Biochemist: The target is the mobilization protein MobA from Pasteurellaceae, and the binder is a 120-residue nanobody, numbered straight along its chain.
Target sequence: MIVKFFKKHGKGKASSCKACVDYLLNKPDDTAQILQGDPRLSQSIADSLDFNNTYTAGCLSFEESDLPEIQKREIMARFEKAMFAGLEPEQYNIAWVQHTDKGRLELNFVIPNVEMTSGKTPTTLLRQGRPPTC
Starting binder sequence: DVQLVESGGGLVQAGGSLGLSCAASGTIFKYALMGWYRQAPGKQREMVATSANDKTIEYADSAKGRFTISRDNAKNTVYLQMNSLKPEDTAVYYCNYRAYRGGYETVDYWGQGTQVTVSS

The predicted pose of the binder on its target:
Amino acid sequence: MIVKFFKKHGKGKASSCKACVDYLLNKPDDTAQILQGDPRLSQSIADSLDFNNTYTAGCLSFEESDLPEIQKREIMARFEKAMFAGLEPEQYNIAWVQHTDKGRLELNFVIPNVEMTSGKTPTTLLRQGRPPTC
Amino acid sequence: DVQLVESGGGLVQAGGSLGLSCAASGTIFKYALMGWYRQAPGKQREMVATSANDKTIEYADSAKGRFTISRDNAKNTVYLQMNSLKPEDTAVYYCNYRAYRGGYETVDYWGQGTQVTVSS
């Protein structure tokens, strides 16, 4: 399993969460599957923010072509526990989209960079949102 | 829980206008989607318009150019201004409040609906 964070290539609206979510969902022949959450809700939250760096996105990439559904849920839950350490569930939002179009399992995530009760970027997401090294 | 109260429905002639409103109360979420759906007799409920704060507005193709959604976040109220009404707009209009419950789970709350009837 490899964790990757996506680079934001454009500036301003070209790097919007809408463009990211469109990419995650627009795959041929059901090779994109929503596993958890609502990516359009996550997009709406991120695109409503009036600061730069409105979302964090990436994937968990596997050598396997698939995994049992229970194991996928456990992996996503462990990632969330690490990513959102110190936050209660009502304080964050995340959506998960599975890709299989490359013949291996990818679990893609999108996270609005906002702490939901304050409307500010949480410290944990700031650390994860530092310039990517991938 | 969220409680939703719709108002503004009624009977109108084709080409006329109606304004709908929906006030949300109870447990209010800062980042909830609010919107309008409609259901004609014998048909499935369909999206008409949705809003997430002032920056995100989505319309069904049948509503574009004729309907306008707006939102007063201070009152937790969403509005639908319907212009150039057609008989095919006749339906029960439902207010929707889509909140997330934690992380990735969502829940939909629905109003009781308000009847809109457009006579030719």
Every structure and every binding outcome we discuss is computed; none has been measured at the bench. If you tried Lys55 to Leu in the binder's second binding loop, CDR2, what outcome would you anticipate?

Structural biologist: A decline, by the prediction, so Lys55 stays. The edit swaps a long, positively charged side chain for a greasy one. Neither the parent sequence nor the variant settles into a pose the model trusts, so there are no contacts to explain the result.

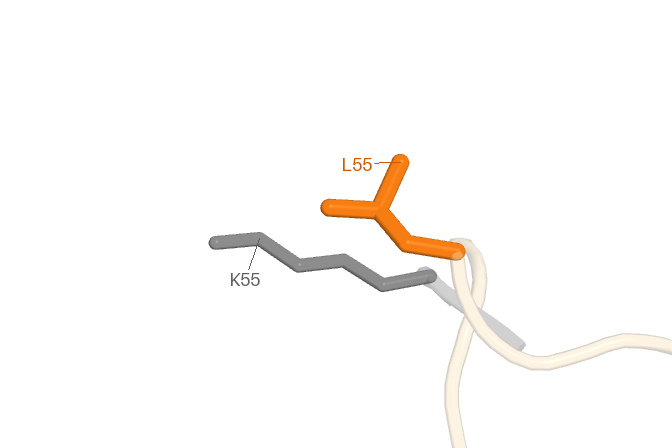
Lys55 to Leu, with the old side chain in gray and the new one in orange; target residues would be blue, but none is close enough to be drawn. Only one of the repeated predictions is pictured each time, with dashes for its possible hydrogen bonds; the description keeps to bonds found in a majority of the models.

Biochemist: Does the binder grip more weakly or more strongly with three edits at once: Tyr31 to Ile in CDR1, Lys55 to Asn in CDR2 and Gly103 to Asn in CDR3?

Structural biologist: More weakly, according to the prediction, and the parent sequence is still the starting one. The trial removes an aromatic ring, a positive charge and a flexible glycine together, so the loss can't be pinned on any one of them. Again there is no reliable pose on either side, and the contacts are silent.

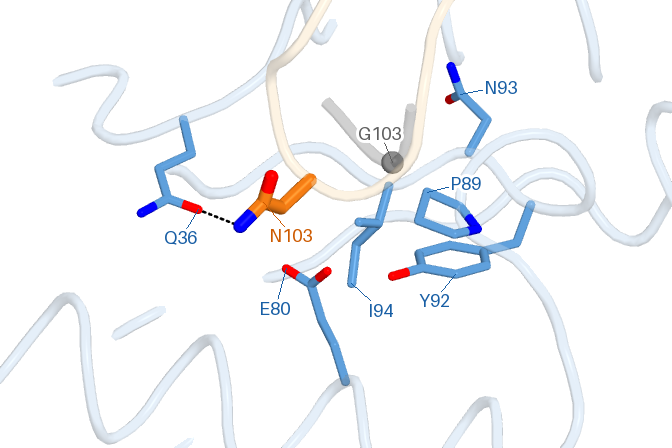
Gly103 to Asn, with the target's Gln36, Glu80, Pro89, Tyr92, Asn93 and Ile94.

Biochemist: Assume Arg98 to Tyr, in CDR3. Is binding predicted to drop?

Structural biologist: No, it's predicted to rise, and Tyr98 is carried forward. Arg98 had no trustworthy contact to compare. Tyr98 rests against the target's Leu41, a nonpolar helix residue. An aromatic ring probably suits that neighbor better than a charged arginine does.

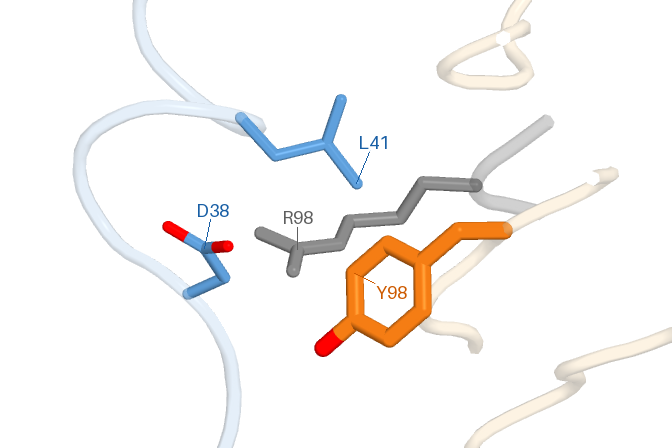
Arg98 to Tyr, with the target's Asp38 and Leu41.

Biochemist: Rate Gly103 to Pro in CDR3, made on that new parent sequence: helps, hurts or neutral?

Structural biologist: Hurts, with a large predicted loss, so Gly103 is kept. In the parent sequence, the backbone of Gly103 hydrogen-bonds to the target's Glu80. The variant gives no dependable pose. Proline is far more rigid than glycine, and this loop may not be able to adopt the shape it needs with proline there.

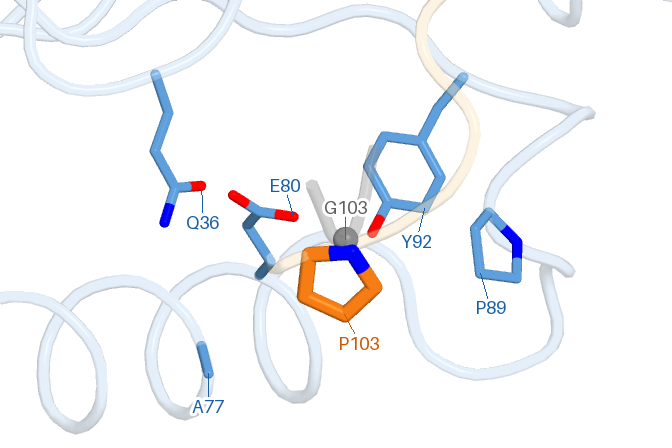
Gly103 to Pro, with the target's Gln36, Ala77, Glu80, Pro89 and Tyr92.

Biochemist: If you tried Tyr31 to Arg and Leu33 to Val in CDR1, along with Gly102 to Ser in CDR3, what would you anticipate?

Structural biologist: A steep predicted decline; none of the three is kept. Tyr31 sits against the target's Ile45, Val114 and Met116, while Leu33 makes only slight contact with Leu41. Gly102 pairs backbone to backbone with the target's Pro89 and Tyr92. No contact can be read with confidence in the variant. A charged Arg31 is likely a poor fit among those nonpolar residues, but the trial doesn't separate its effect from the other two.

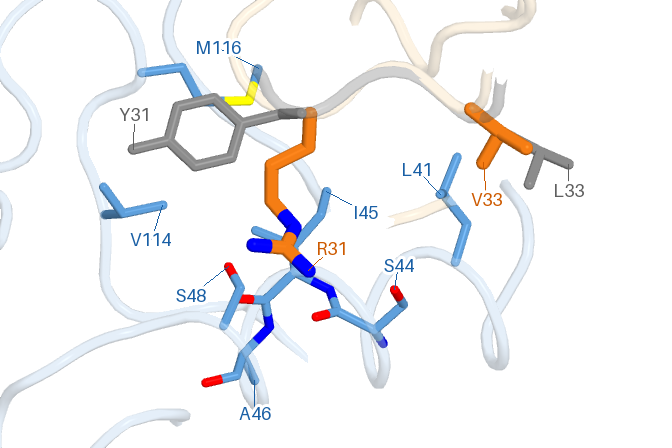
Tyr31 to Arg and Leu33 to Val, laid onto the earlier design's pose, with the target's Leu41, Ser44, Ile45, Ala46, Ser48, Val114 and Met116.

Biochemist: Does Ile28 to Lys, in CDR1, weaken or strengthen the predicted grip?

Structural biologist: It weakens it badly, and Ile28 remains. In the parent sequence, Ile28 lies against the target's Met116, one nonpolar side chain on another. The model finds no reliable placement for the lysine variant. The likely problem is a positive charge where a greasy side chain had been.

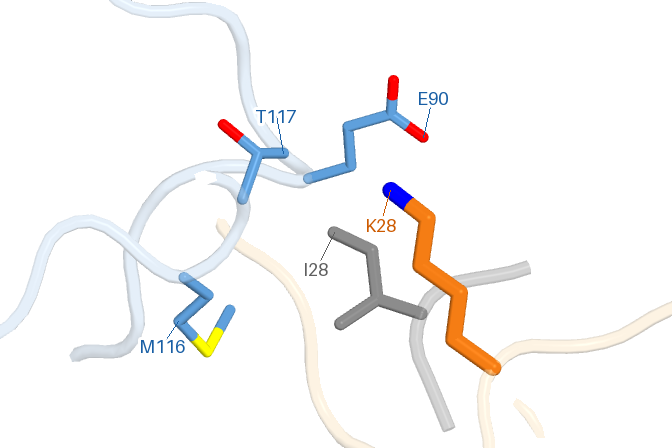
Ile28 to Lys, with the target's Glu90, Met116 and Thr117.

Biochemist: Assume Ile28 to Tyr and Tyr31 to His in CDR1, plus Tyr104 to Glu in CDR3. Is binding predicted to drop?

Structural biologist: Yes, and by a wide margin, so the parent sequence is unchanged. The edits replace three residues that all touch the target: Ile28 on Met116, Tyr31 on Ile45, Val114 and Met116, and Tyr104 on Gln36 and Arg73. None of these contacts can be confirmed in the variant. With three changes together, the contacts don't show which one matters most.

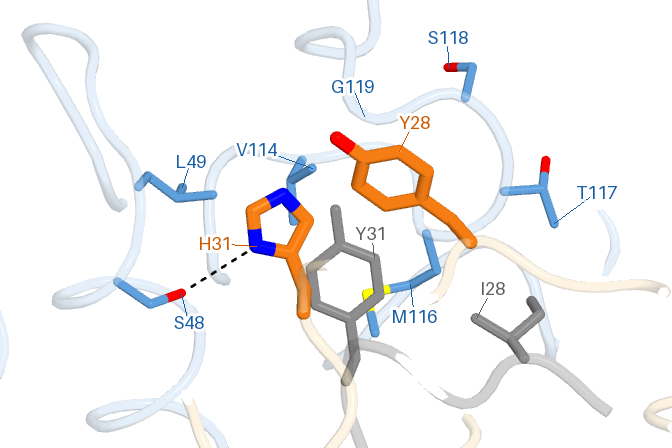
Ile28 to Tyr and Tyr31 to His, with the target's Ser48, Leu49, Val114, Met116, Thr117, Ser118 and Gly119.

Biochemist: Rate Tyr31 to Phe alone, which removes only the hydroxyl: helps, hurts or neutral?

Structural biologist: Hurts, in the prediction, and Tyr31 stays. Phenylalanine keeps the ring, yet the confident pose is lost. Tyr31's contacts with the target's Ile45, Val114 and Met116 are all packing, with no hydrogen bond seen from the hydroxyl, so they don't explain why removing it costs anything.

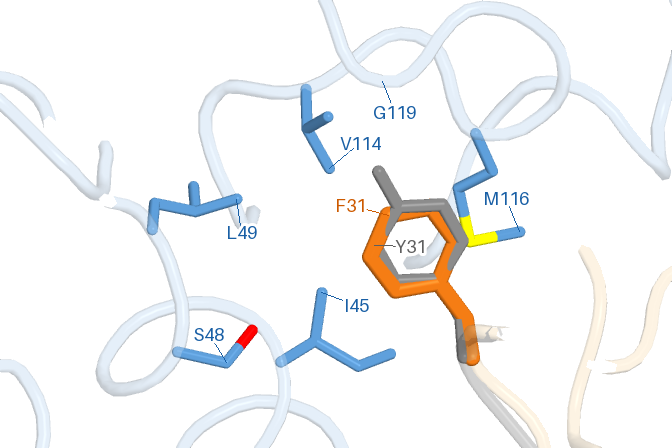
Tyr31 to Phe, with the target's Ile45, Ser48, Leu49, Val114, Met116 and Gly119.

Biochemist: What would you anticipate from Tyr31 to Phe again, now with Tyr98 to Met and Tyr100 to Arg in CDR3?

Structural biologist: A large predicted decline, and none of it is carried forward. Tyr98 sits on the target's Leu41. Tyr100 lies against Gln36 and Gly37, its side chain hydrogen-bonds to the backbone of Gly37, and its own backbone hydrogen-bonds to Asn93. The variant has no pose to trust. Phe31 alone gave a smaller loss, so the CDR3 edits probably add to the damage, though their shares can't be separated.

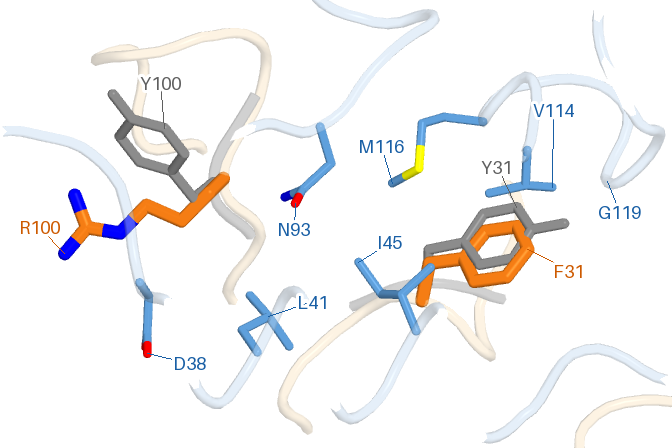
Tyr31 to Phe and Tyr100 to Arg, with the target's Asp38, Leu41, Ile45, Asn93, Val114, Met116 and Gly119.

Biochemist: Does Ala99 to Gly, in CDR3, weaken or strengthen the predicted grip?

Structural biologist: It strengthens it greatly, and Gly99 joins the parent sequence beside Tyr98. Residue 99 itself makes only slight contact with the target's Leu41 before and after. The changes are in its neighbors. Tyr98 gains a hydrogen bond to Asp38, while Tyr100 gains one to Asp38's backbone and packs on Leu41. Some contacts go: Tyr100's backbone bond to Asn93, Arg101's packing on Glu90 and Gly102's backbone pairing with Pro89. Glycine's flexibility may let the loop settle into this arrangement.

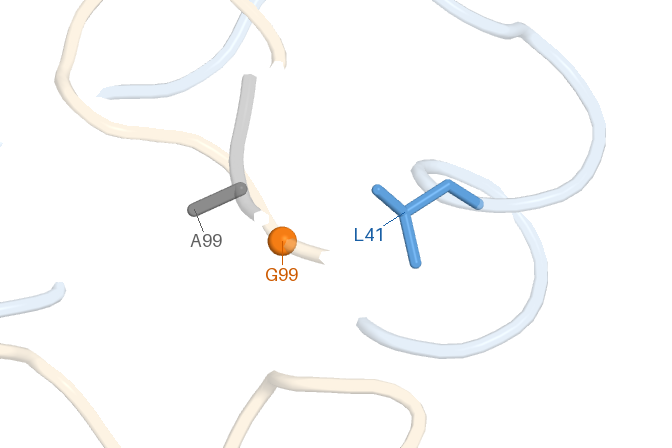
Ala99 to Gly, with the target's Leu41.

Biochemist: Assume Tyr104 to Pro, in CDR3. Is binding predicted to drop?

Structural biologist: No, it's predicted to stay level, and Tyr104 is retained. Both side chains pack on the target's Gln36, Glu80 and Ile94. Pro104 adds a backbone pairing with Gly37, and the binder's Thr106 now touches Gly37 too, but Gly103 loses its backbone pairing with Ile94. These gains and losses may roughly cancel.

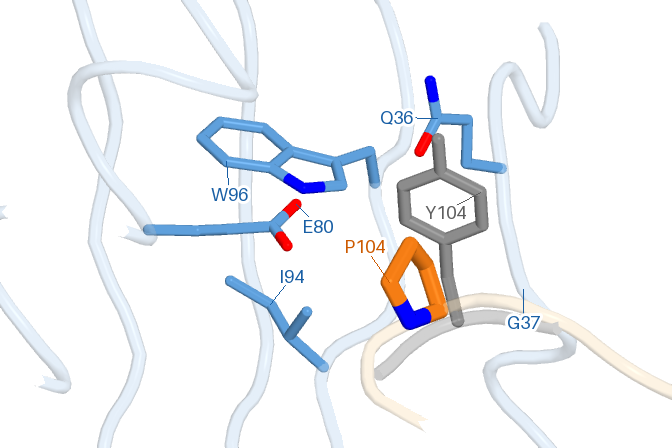
Tyr104 to Pro, with the target's Gln36, Gly37, Glu80, Ile94 and Trp96.

Biochemist: Rate Gly103 to Pro again, this time on the parent sequence with Tyr98 and Gly99: helps, hurts or neutral?

Structural biologist: Hurts, with another large predicted loss, so Gly103 stays. Here its backbone pairs with the backbones of the target's Pro89, Tyr92 and Ile94, and also hydrogen-bonds to Asn93. With proline, no confident pose remains. As before, the stiffer residue may not suit the loop.

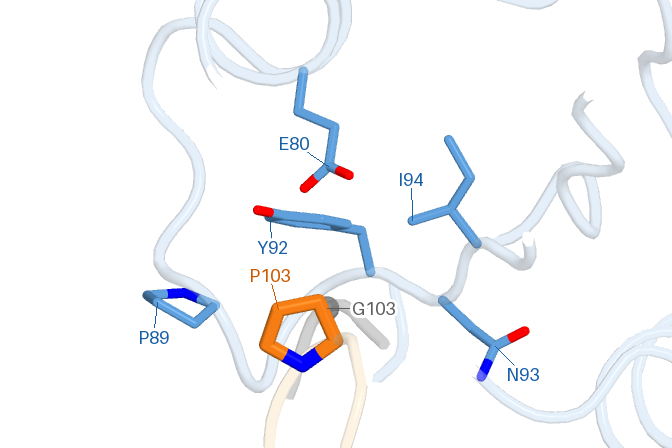
Gly103 to Pro, with the target's Glu80, Pro89, Tyr92, Asn93 and Ile94.

Biochemist: If you tried Tyr98 to Ile, what would you anticipate?

Structural biologist: A large predicted decline, and Tyr98 is kept. Tyr98 packs on the target's Asp38 and Leu41 and hydrogen-bonds to Asp38. Ile98 only grazes both, and it has no polar group to replace that bond. Tyr100 also loses its contacts with Gly37 and Leu41 and its bond to Asp38's backbone. A new touch from Tyr100 to Met116, and new contacts from the binder's Ala52 to Ser44, don't appear to make up for this.

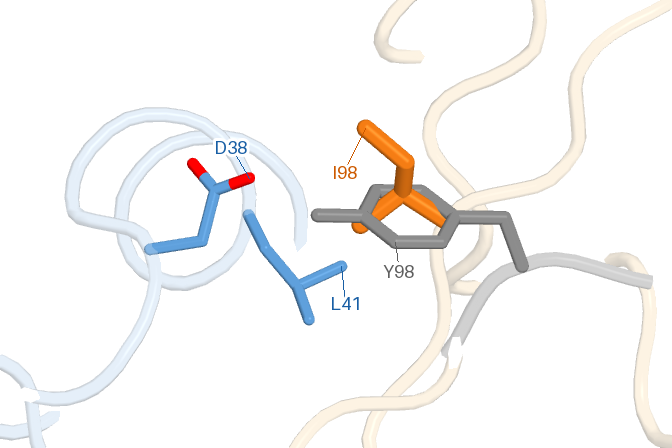
Tyr98 to Ile, with the target's Asp38 and Leu41.

Biochemist: Does the grip weaken or strengthen with Phe29 to Ser in CDR1, Ala52 to Ile in CDR2 and Gly103 to Pro in CDR3, all together?

Structural biologist: It strengthens, by the prediction, and all three edits enter the parent sequence. Residue 29 has no steady target contact in either version. Ala52 only brushed the target's Ser44, while Ile52 packs on Ser44, Ile45 and Ser48. Pro103 packs on Pro89 and Tyr92 and keeps backbone hydrogen bonds to Asn93 and Ile94. Elsewhere, Lys55 touches Ser48 and forms a salt bridge with Asp50, and Tyr31 reaches Gly119, while Tyr104 gives up Glu80 and Ile94. Proline at 103 failed twice without these partners, so it seems to depend on one or both of them; which one is not resolved.

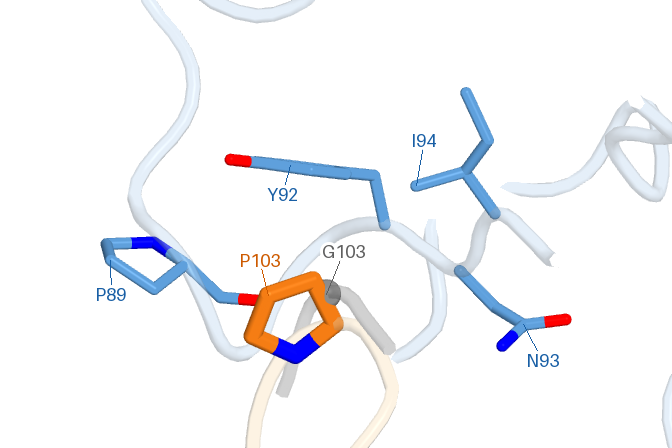
Gly103 to Pro, with the target's Pro89, Tyr92, Asn93 and Ile94.

Biochemist: Assume three acidic edits in CDR3: Gly99 to Glu, Tyr100 to Asp and Pro103 to Glu. Is binding predicted to drop?

Structural biologist: Yes, heavily, and the parent sequence stands. Tyr100 is a busy residue: it packs on the target's Gly37, Leu41, Ile45 and Asn93, and its side chain hydrogen-bonds to Ser42, Asn93 and the backbone of Asp38. Pro103 holds Pro89, Tyr92, Asn93 and Ile94, while Gly99 barely meets Leu41. The variant's pose can't be trusted. Added negative charge near the target's Asp38 is probably unfavorable, but the three effects can't be split.

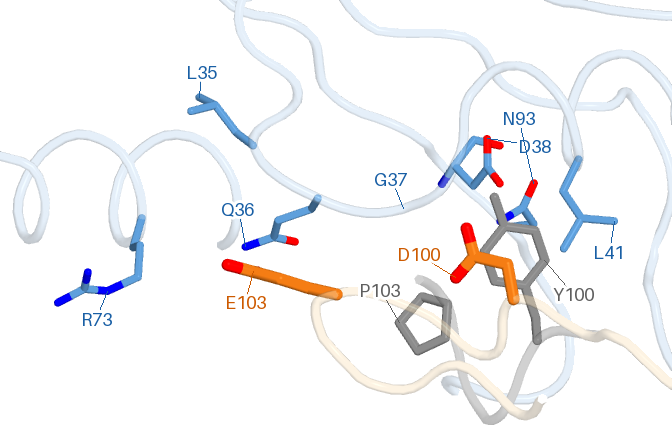
Tyr100 to Asp and Pro103 to Glu, laid onto the earlier design's pose, with the target's Leu35, Gln36, Gly37, Asp38, Leu41, Arg73 and Asn93.

Biochemist: Rate Thr106 to Lys, at the far end of CDR3: helps, hurts or neutral?

Structural biologist: Neutral, in the prediction, so Thr106 is left in place. Thr106 has slight contact with the target's Asp38 and Leu41, whereas Lys106 packs on Gly37 and Asp38. The binder's Asn53 gains packing on Ser48 and a hydrogen bond to its backbone, and Tyr104 regains Ile94. Against that, Ile52 loses Ser48 and Tyr100 loses its bond to Asn93. The exchange looks roughly even.

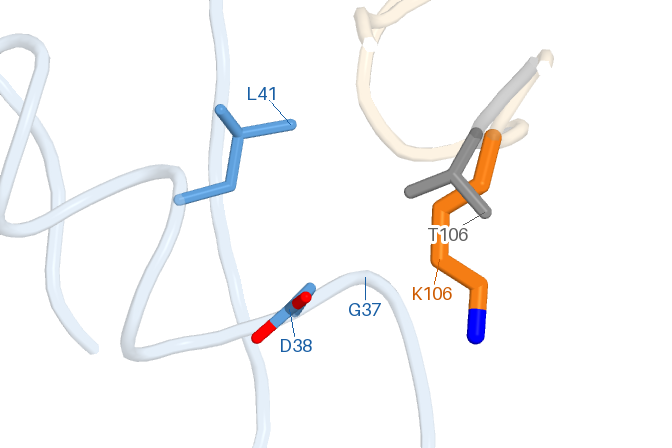
Thr106 to Lys, with the target's Gly37, Asp38 and Leu41.

Biochemist: What would you anticipate from Ile52 to Tyr in CDR2, with Tyr98 to Gln and Gly102 to Ser in CDR3?

Structural biologist: A large predicted decline; all three are dropped. Ile52 packs on the target's Ser44, Ile45 and Ser48. Tyr98 packs on Asp38 and Leu41 and hydrogen-bonds to Asp38, and Gly102 lightly touches Pro89, Glu90 and Tyr92. None of this survives in a pose worth trusting. Gln98 lacks the ring that rests on Leu41, which may contribute, but the trial doesn't isolate it.

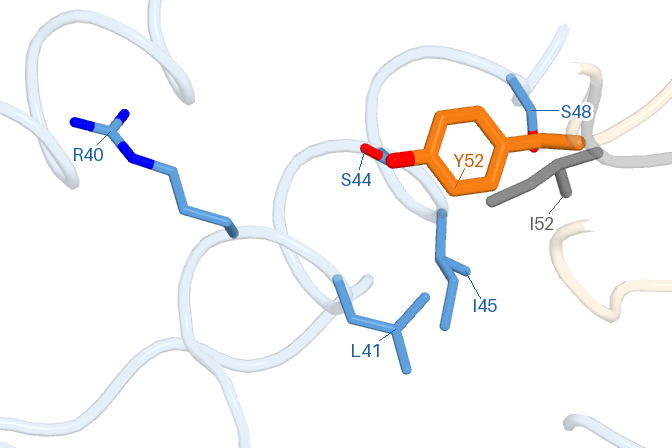
Ile52 to Tyr, laid onto the earlier design's pose, with the target's Arg40, Leu41, Ser44, Ile45 and Ser48.

Biochemist: Does Tyr31 to Asp, in CDR1, weaken or strengthen the predicted grip?

Structural biologist: It weakens it severely, and Tyr31 stays. In this parent sequence, Tyr31 packs on the target's Ile45, Leu49, Val114, Met116 and Gly119. Asp31 leaves no confident pose. A small, negatively charged side chain is a likely mismatch for such a largely nonpolar pocket.

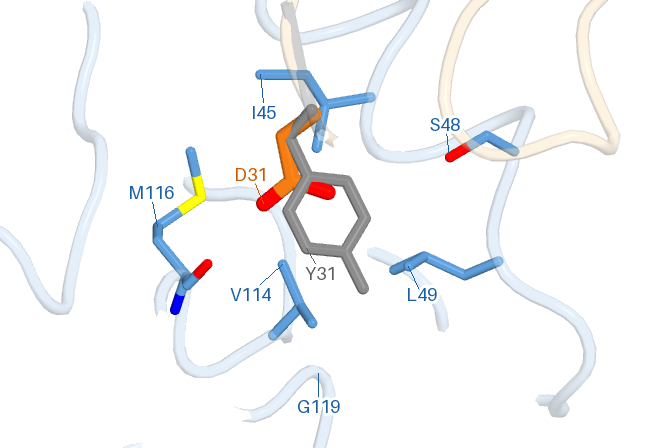
Tyr31 to Asp, laid onto the earlier design's pose, with the target's Ile45, Ser48, Leu49, Val114, Met116 and Gly119.

Biochemist: Which design comes out best overall, and how does it differ from the start?

Structural biologist: The one carrying Phe29 to Ser, Ala52 to Ile, Arg98 to Tyr, Ala99 to Gly and Gly103 to Pro. It is predicted to bind far better than the starting sequence, with a confident modelled interface, though whether it truly binds is unknown.
Best binder sequence: DVQLVESGGGLVQAGGSLGLSCAASGTISKYALMGWYRQAPGKQREMVATSINDKTIEYADSAKGRFTISRDNAKNTVYLQMNSLKPEDTAVYYCNYYGYRGPYETVDYWGQGTQVTVSS

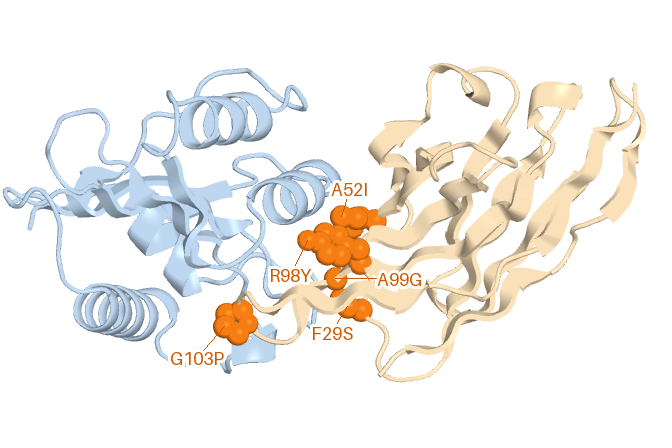
The whole final complex, with the target in pale blue, the binder in pale orange and the side chains that differ from the start as orange spheres.

Biochemist: So what does this target want from a binder?

Structural biologist: The predictions favor tyrosine at three positions. Tyr31 fills the largely nonpolar site around the target's Ile45, Leu49, Val114 and Met116; even phenylalanine does worse there, and aspartate much worse. Tyr98 should offer both a ring for Leu41 and a hydrogen bond to Asp38, which isoleucine can't do. Tyr100 combines packing with several hydrogen bonds, and arginine and aspartate there appeared only in failing groups of edits.

In CDR2, a medium-sized nonpolar residue at 52 looks suited to Ser44, Ile45 and Ser48, though it was only tried in company. Lys55 is worth keeping for its salt bridge to Asp50, and Ile57, never edited, packs on Ser44. In CDR1, Ile28 is best left alone, since lysine there was costly.

In CDR3, glycine at 99 is strongly favored over alanine. Proline at 103 is favored only alongside Ser29 and Ile52, so it shouldn't be moved into another background on its own. Positions 104 and 106 look more forgiving, as Tyr104 to Pro and Thr106 to Lys each changed little.

What to avoid, on these predictions, is charge placed against the nonpolar patches and extra acid near Asp38, though the case against acid in CDR3 rests on grouped edits.